# Substitutions in a minibinder against NADH pyrophosphatase

The target was NADH pyrophosphatase from Bacilli.

Target sequence: MNYIQEMRKVIGTKMLMTVGCGIIIERNGQILLQHRKDDDVWGIPGGVMEPGETFEETAVRETLEETGLKVEDLKLFGLYSGEEGFAEYANGDQIFSVQIIFHATDFAGELIQDAEESKEHRFFSPDQFPHLNPHQARFILDWVHQPNLPILK

Starting binder sequence: LPGETPEERLARLTLLNVLRYFSYAPEAAIVKSAWEAVGGETATVDRVAERLRAEGHPELAARVEARGAKFRRDSEENTFHFPF

Predicted complex (target, then binder):
Amino acid sequence: MNYIQEMRKVIGTKMLMTVGCGIIIERNGQILLQHRKDDDVWGIPGGVMEPGETFEETAVRETLEETGLKVEDLKLFGLYSGEEGFAEYANGDQIFSVQIIFHATDFAGELIQDAEESKEHRFFSPDQFPHLNPHQARFILDWVHQPNLPILK
Amino acid sequence: LPGETPEERLARLTLLNVLRYFSYAPEAAIVKSAWEAVGGETATVDRVAERLRAEGHPELAARVEARGAKFRRDSEENTFHFPF
């Protein structure tokens, strides 16, 4: 049972604040995106911080679990908060997520490719981006525009 | 919203989810235009889809409807909790 599930048992639908950590993995001017078959959108690897983890530990753990890649030498890409971090689901659950996004070019291992588990991964150039996960689009598109780093939003 | 029934709230949240989903799709401008044409804040998924069909976008209209239905199904099974 994960942190979110445990908190919902205690607080119900009330606003839950989370920290998400993800990695923009770049190779040859392209970034790794992961397909979510259920929603038919693509986003970067990452997930919710568990109590006791550092930001980098969360990002590396989730990336390894989702992609099979071991990423090293993470650089802070940006901190994302504010109005775009809110979501409300049809069952009334409310969430506000702060995102800590890293950038990395140093990685090893073999990509997990499992279409039944929605684990298709592919490197994309910015002119060929697929339908992006709307919850992640702002930091993915920031990578395209190459602003001064780190980004604070 | 103040005075909003649970059904009105669900319809509003469903529309907002659909609009956000399509905001980064290739068809974003077409969906946004249809939404604005049918009343913006007072629109529903059904009215947006109806407008899209009237404008010659029946396949996009079906996708808009399917996204709204998925949003409601996911919430009934409590499958929305996460991932970020």

All structures and binding outcomes described here were computed, and none was measured in an assay.

## Step 1: tyrosine 21 to asparagine

In the binder's first helix, Tyr21 lay against target Val41 and His131 and hydrogen-bonded to the Asp39 backbone. With asparagine, the binder was a weaker predicted hit than the parent sequence. No reliable pose emerged, but the smaller side chain probably could not replace the ring's packing.

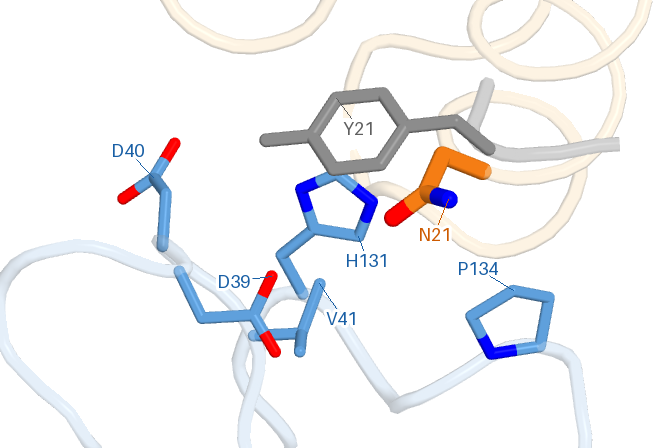
Binder tyrosine 21 (gray) to asparagine (orange), with target Asp39, Val41 and His131 in blue. In every panel, a dashed line is a polar contact in that particular model; the text goes by what most predictions agree on, which may be fewer bonds.

## Step 2: leucine 13 to arginine

Binder Leu13, in the same helix, rested against target Glu88. Predicted affinity worsened with arginine. The complex could not be modelled with confidence, so nothing supported the salt bridge that the opposite charges might suggest.

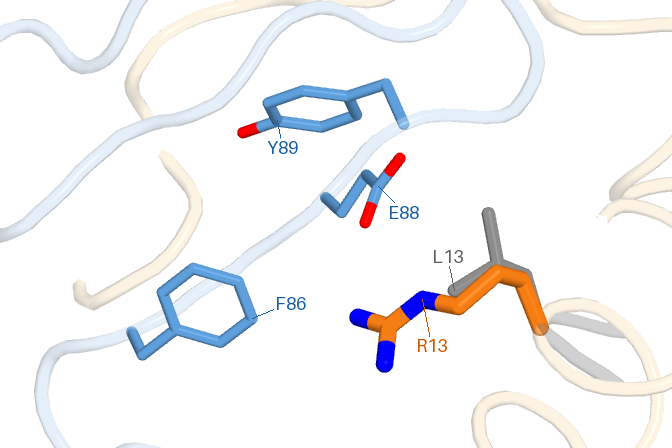
Leucine 13 to arginine, with target Phe86, Glu88 and Tyr89.

## Step 3: phenylalanine 80 to valine, phenylalanine 82 to tyrosine, phenylalanine 84 to leucine

In the binder's C-terminal loop, Phe80 contacted target Tyr89, Phe82 grazed Val48, and Phe84 skimmed Gly46, Gly47 and Gln99. The variant was predicted to be better and became the parent sequence.

Val80 kept the Tyr89 contact. Tyr82 settled against target Ile4, Tyr89 and Ile95 and hydrogen-bonded to Arg8 and Asp93, while Leu84 met target Gly20, Cys21, Gly46, Gly47, Gln99 and Gln136. A better-seated tail probably explained the gain, although no substitution was isolated.

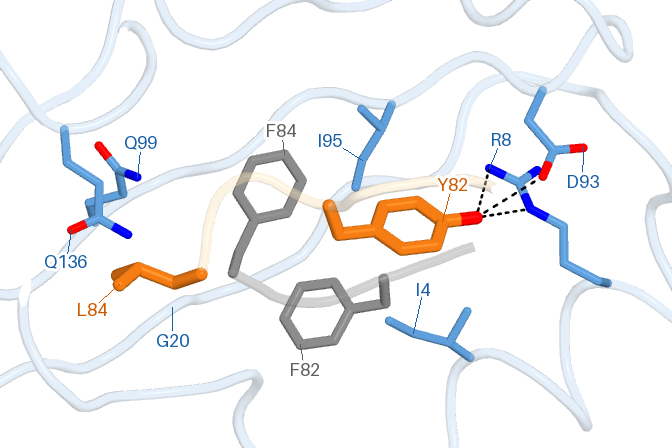
Phenylalanine 84 to leucine and phenylalanine 82 to tyrosine, with target Arg8, Gly20, Asp93 and Gln99.

## Step 4: arginine 20 to glutamine, arginine 67 to asparagine, tyrosine 82 to asparagine

Binder Arg20, in the first helix, contacted target Pro134 and His135 and hydrogen-bonded to the Glu84 and Phe86 backbones. Arg67, in the fourth helix, formed a salt bridge with target Asp39, and Tyr82 bonded to target Arg8 and Asp93. The variant was a far weaker predicted hit. Gln20 retained only Pro134, Asn82 only Ile4, and Asn67 had no steady partner, suggesting that the shorter amides lacked reach.

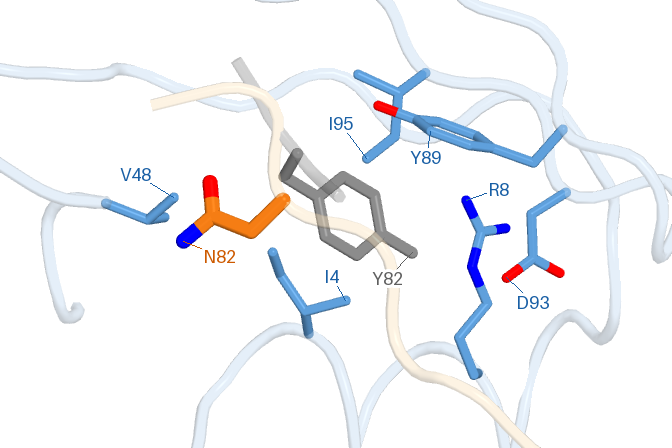
Tyrosine 82 to asparagine, with target Ile4, Arg8 and Asp93.

## Step 5: arginine 12 to methionine, leucine 13 to histidine, arginine 67 to valine, tyrosine 82 to valine

Binder Leu13 and, marginally, Arg12 touched target Glu88, while Arg67 paired with Asp39 and Tyr82 with Arg8 and Asp93. Computed affinity worsened sharply, and the binder's placement was uncertain. The inability of valine side chains to form those polar bonds may have contributed.

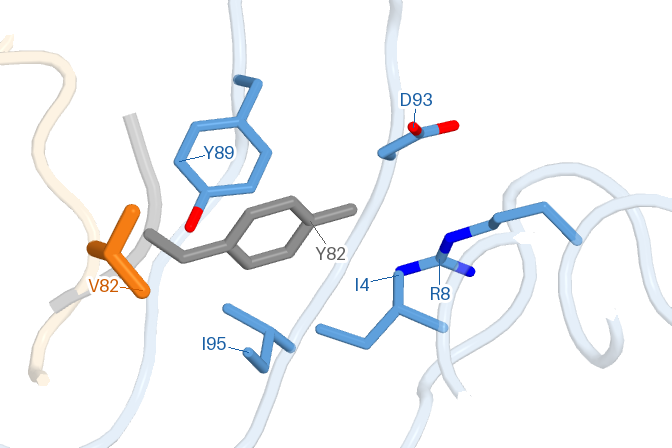
Tyrosine 82 to valine, with target Arg8, Asp93 and Ile95.

## Step 6: tryptophan 35 to tyrosine, arginine 67 to lysine, asparagine 78 to glycine, leucine 84 to phenylalanine

Binder Trp35, in the second helix, had no stable target contact. Arg67 paired with target Asp39, Asn78 hydrogen-bonded to target Asn91, and Leu84 occupied the target's glycine-rich pocket. The prediction showed essentially no difference, and the parent sequence was kept.

Phe84 additionally reached target Gly22, Ile44, Ile101 and Phe139, but Lys67 lacked the salt bridge and Gly78 the hydrogen bond. Gains and losses may have cancelled.

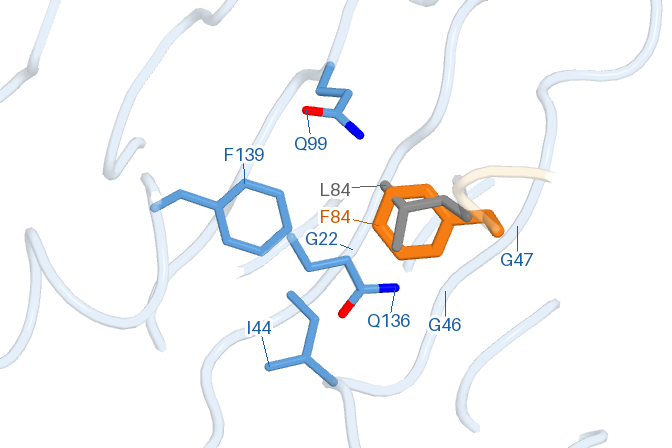
Leucine 84 to phenylalanine, with target Gly22, Ile44 and Phe139.

## Step 7: leucine 13 to tyrosine, tyrosine 21 to serine, tyrosine 82 to phenylalanine

Binder Leu13 contacted target Glu88, Tyr21 covered Val41 and His131, and Tyr82 bonded to Arg8 and Asp93. This binder was a much weaker predicted hit and had no dependable pose. Removal of the ring at 21 or the hydroxyl at 82 was a plausible cause, as was added bulk at 13.

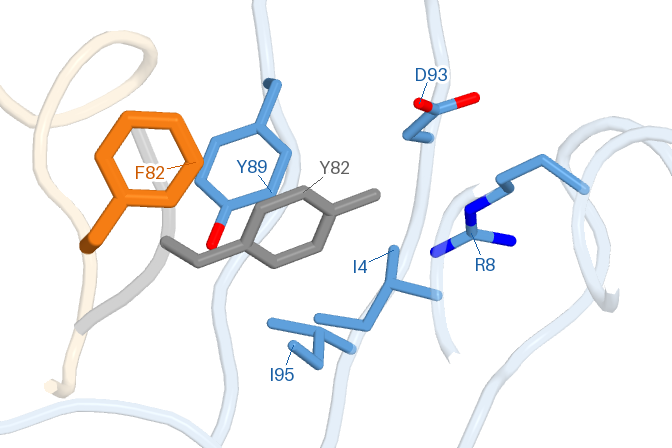
Tyrosine 82 to phenylalanine, with target Arg8, Tyr89 and Asp93.

## Step 8: arginine 20 to valine, phenylalanine 71 to valine, serine 75 to lysine, proline 83 to isoleucine

Binder Arg20 engaged target Pro134 and His135, while Phe71 and, faintly, Ser75 met target Ala90. In the tail, Pro83 sat against target Ile95, Ser97 and His135. Predicted affinity fell steeply. Without a trustworthy complex, the loss of arginine's reach or proline's rigidity remained only a possible explanation.

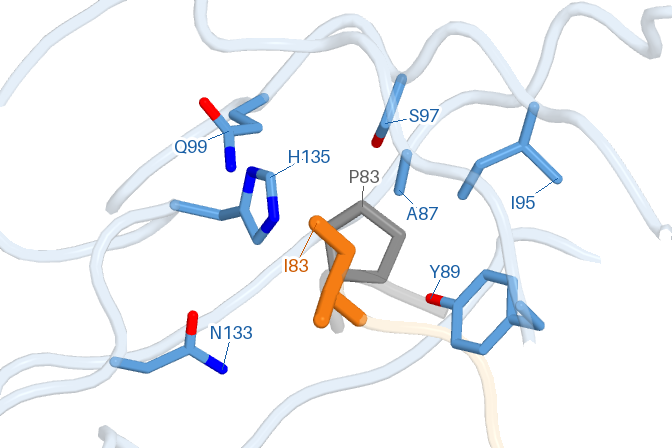
Proline 83 to isoleucine, with target Ile95, Ser97 and His135.

## Step 9: leucine 13 to lysine, alanine 25 to leucine, asparagine 78 to aspartate

Binder Leu13 lay on target Glu88, the loop residue Ala25 brushed His131, and Asn78 bonded to Asn91. The computed verdict was far worse, and no binding mode was resolved. As in step 2, a positive charge at 13 accompanied a loss, although here the other substitutions could have been responsible.

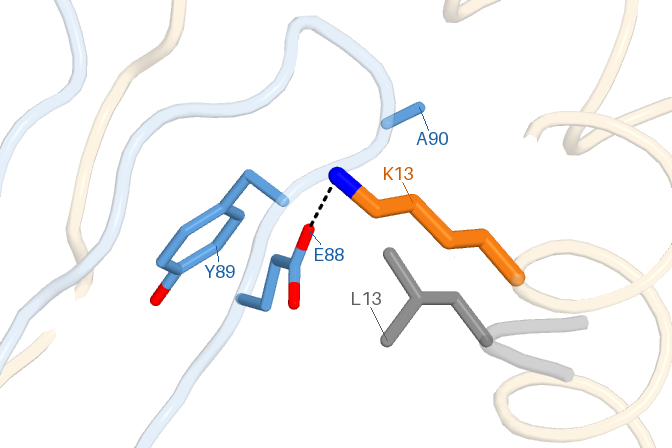
Leucine 13 to lysine, with target Glu88, Tyr89 and Ala90.

## Step 10: arginine 20 to glutamate, tyrosine 21 to phenylalanine, serine 23 to asparagine, proline 83 to alanine

All four binder residues touched the target loop carrying His131, Pro134 and His135, Ser23 only lightly. The variant was a far weaker predicted hit than the parent sequence and could not be placed reliably. Glutamate cannot donate the hydrogen bonds that Arg20 made to the target backbone, which may have mattered.

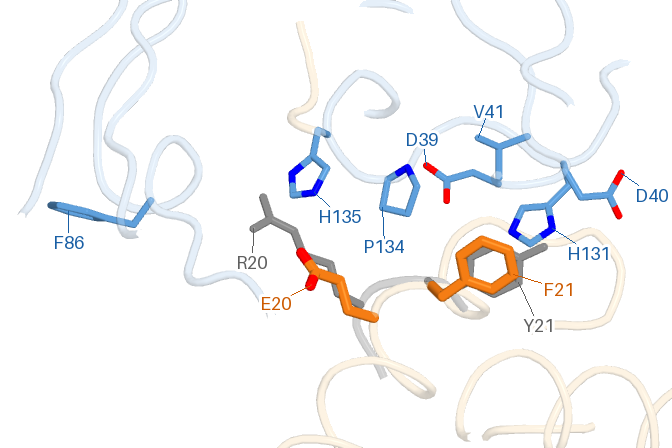
Tyrosine 21 to phenylalanine and arginine 20 to glutamate, with target Val41, Phe86, His131 and His135.

## Step 11: asparagine 78 to aspartate, valine 80 to proline, leucine 84 to phenylalanine

Binder Asn78 bonded to target Asn91, Val80 touched Tyr89, and Leu84 lay in the glycine-rich pocket. Modelled affinity was roughly maintained, and the parent sequence stayed.

Phe84 again reached target Ile44, Ile101 and Phe139, and Pro80 added Asn91. However, Asp78 disengaged and binder His81 and Pro83 lost backbone hydrogen bonds, perhaps offsetting the fuller pocket.

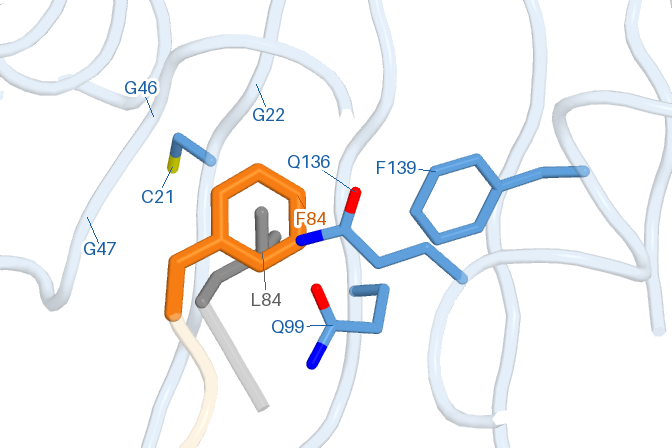
Leucine 84 to phenylalanine, with target Cys21, Gln99 and Phe139.

## Step 12: tyrosine 82 to methionine

Binder Tyr82 contacted target Ile4, Tyr89 and Ile95 and hydrogen-bonded to Arg8 and Asp93. Methionine was predicted to be better and was carried forward.

Met82 kept only the isoleucine contacts, while binder Arg9 gained target Ala90 and Gly92, and Leu13 gained Tyr89. The tyrosine's hydrogen bonds thus appeared dispensable. A flexible nonpolar chain may have suited the isoleucines while allowing the first helix to adjust.

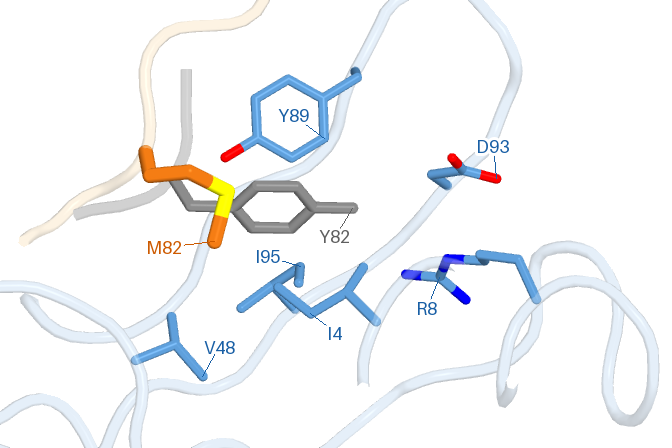
Tyrosine 82 to methionine, with target Ile4, Tyr89 and Ile95.

## Step 13: arginine 20 to valine

Binder Arg20 now hydrogen-bonded to the target's Phe86 backbone and lay along Pro134 and His135. Valine gave a far weaker predicted hit with no credible pose. This substitution isolated position 20 and suggested that a short, branched side chain could not span the site.

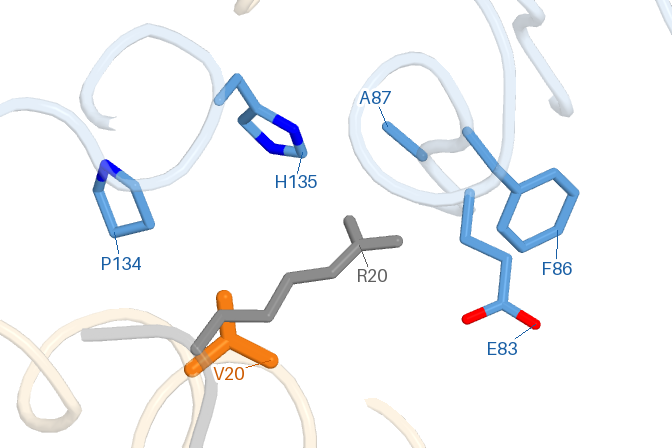
Arginine 20 to valine, with target Phe86, Pro134 and His135.

## Step 14: tyrosine 21 to glutamine, serine 75 to threonine, proline 83 to lysine

Binder Tyr21 covered target Val41 and His131, and Ser75 grazed Ala90. Pro83 fitted against target Ala87, Ser97 and His135, its backbone bonding to Gln136. Predicted affinity worsened greatly. The binder shifted, Gln21 lost Val41, and Thr75 and Lys83 made only glancing contacts. Poorer packing at 21 and 83 was the likely cost.

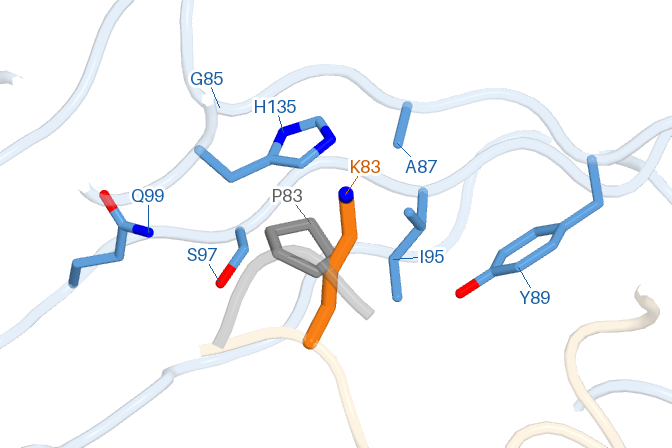
Proline 83 to lysine, with target Ala87, Ser97 and His135.

## Step 15: leucine 1 to methionine, threonine 79 to aspartate, histidine 81 to alanine, methionine 82 to phenylalanine

Binder Leu1 had no steady partner, and Thr79 skimmed target Asp38. His81 engaged target Asp39 and Tyr89, and Met82 touched Ile4 and Ile95. The prediction was far worse. Asp79 brought a like charge near Asp38, Ala81 made only faint contacts, and Phe82 left the isoleucines for Tyr89. Repulsion and lost packing could both have contributed.

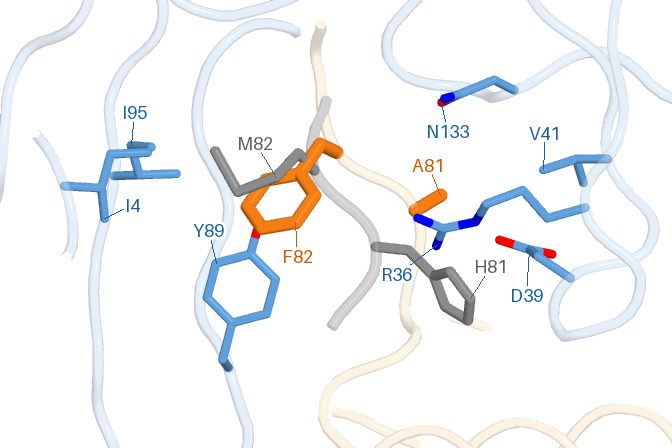
Methionine 82 to phenylalanine and histidine 81 to alanine, with target Ile4, Asp39, Tyr89 and Ile95.

## Step 16: arginine 20 to isoleucine, tyrosine 21 to tryptophan, methionine 82 to serine

Binder Arg20 engaged target Phe86, Pro134 and His135, Tyr21 met Val41 and His131, and Met82 met Ile4 and Ile95. The variant was a much weaker predicted hit. Trp21 contacted target Asp39, Val41 and Pro134, but Ile20 kept only Pro134 and Ser82 merely brushed Val48. These losses probably outweighed anything the larger ring offered.

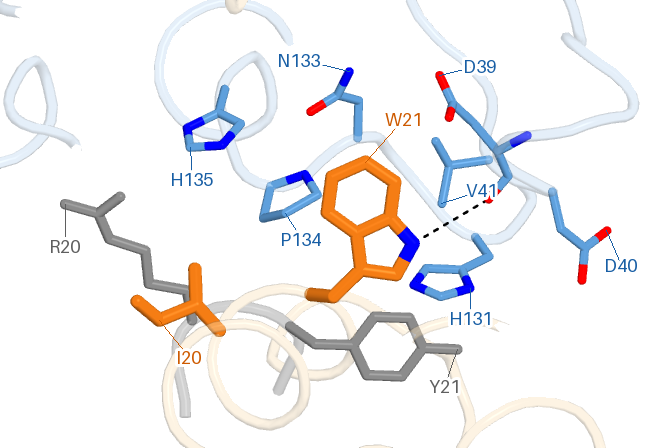
Tyrosine 21 to tryptophan and arginine 20 to isoleucine, with target Asp39, Val41 and Pro134.

## Step 17: leucine 15 to methionine, phenylalanine 71 to isoleucine, methionine 82 to tyrosine, leucine 84 to phenylalanine

The binder's helical Leu15 and Phe71 lacked steady target contacts, Met82 touched target Ile4 and Ile95, and Leu84 occupied the glycine-rich pocket. Predicted affinity improved, and all four substitutions were retained.

Met15 remained unengaged and Ile71 grazed target Ala90. Tyr82 regained its bonds to target Arg8 and Asp93, and Phe84 extended to Gly22, Ile44, Ile101 and Phe139. Filling the pocket while keeping binder Asn78, unlike in steps 6 and 11, may have helped, but no single substitution could be credited.

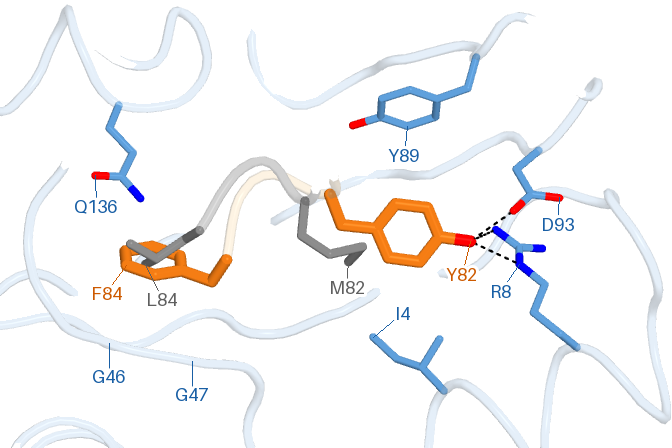
Leucine 84 to phenylalanine and methionine 82 to tyrosine, with target Arg8, Gly46, Gly47 and Asp93.

## Step 18: serine 23 to arginine, isoleucine 71 to arginine, tyrosine 82 to arginine

Binder Ser23 and Ile71 lightly touched target Pro134 and Ala90, respectively, while Tyr82 lay among target Ile4, Arg8, Tyr89, Asp93 and Ile95. The computed outcome was far worse, and the pose was indeterminate. Arginine at 82 may have been ill suited to the isoleucines and the positive Arg8.

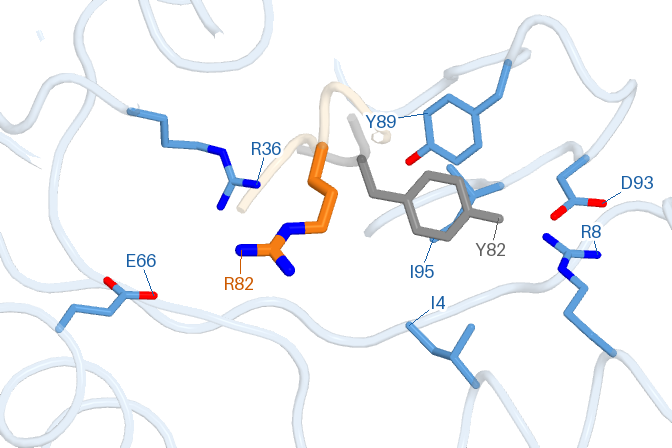
Tyrosine 82 to arginine, with target Ile4, Arg8, Asp93 and Ile95.

## The final design and what the predictions favored

The design from step 17 ranked best, with a confidently modelled interface and far better predicted binding than the start. Its net substitutions were leucine 15 to methionine, phenylalanine 71 to isoleucine, phenylalanine 80 to valine and phenylalanine 82 to tyrosine.

Final binder sequence: LPGETPEERLARLTMLNVLRYFSYAPEAAIVKSAWEAVGGETATVDRVAERLRAEGHPELAARVEARGAKIRRDSEENTVHYPF

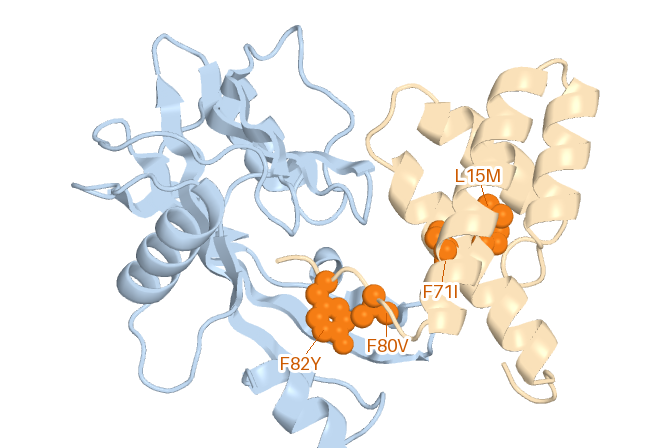
The final complex, with the target pale blue, the binder pale orange and side chains differing from the start as orange spheres.

In the binder's first helix, the predictions favored leucine at 13 against target Glu88, a long arginine at 20 along Pro134 and His135, and an aromatic tyrosine at 21 over Val41 and His131. Each preference was supported by a single substitution. In the fourth helix, the best model paired positive Arg67 and Lys70 with target Asp39.

In the tail, the predictions favored methionine or tyrosine at 82, both of which reached target Ile4 and Ile95, with methionine ahead in the only direct comparison. The better designs also held asparagine at 78 beside target Asn91, valine at 80 on Tyr89, histidine at 81 by Asp39, proline at 83 against Ser97 and His135, and a hydrophobic leucine or phenylalanine at 84 in the glycine-rich pocket.

The predictions disfavored shorter side chains at binder positions 20 and 21 and a positive charge at 13. Less certainly, because these came in combinations, they also disfavored small or positive residues at 82, replacement of Pro83, and an acidic residue at 79 beside target Asp38.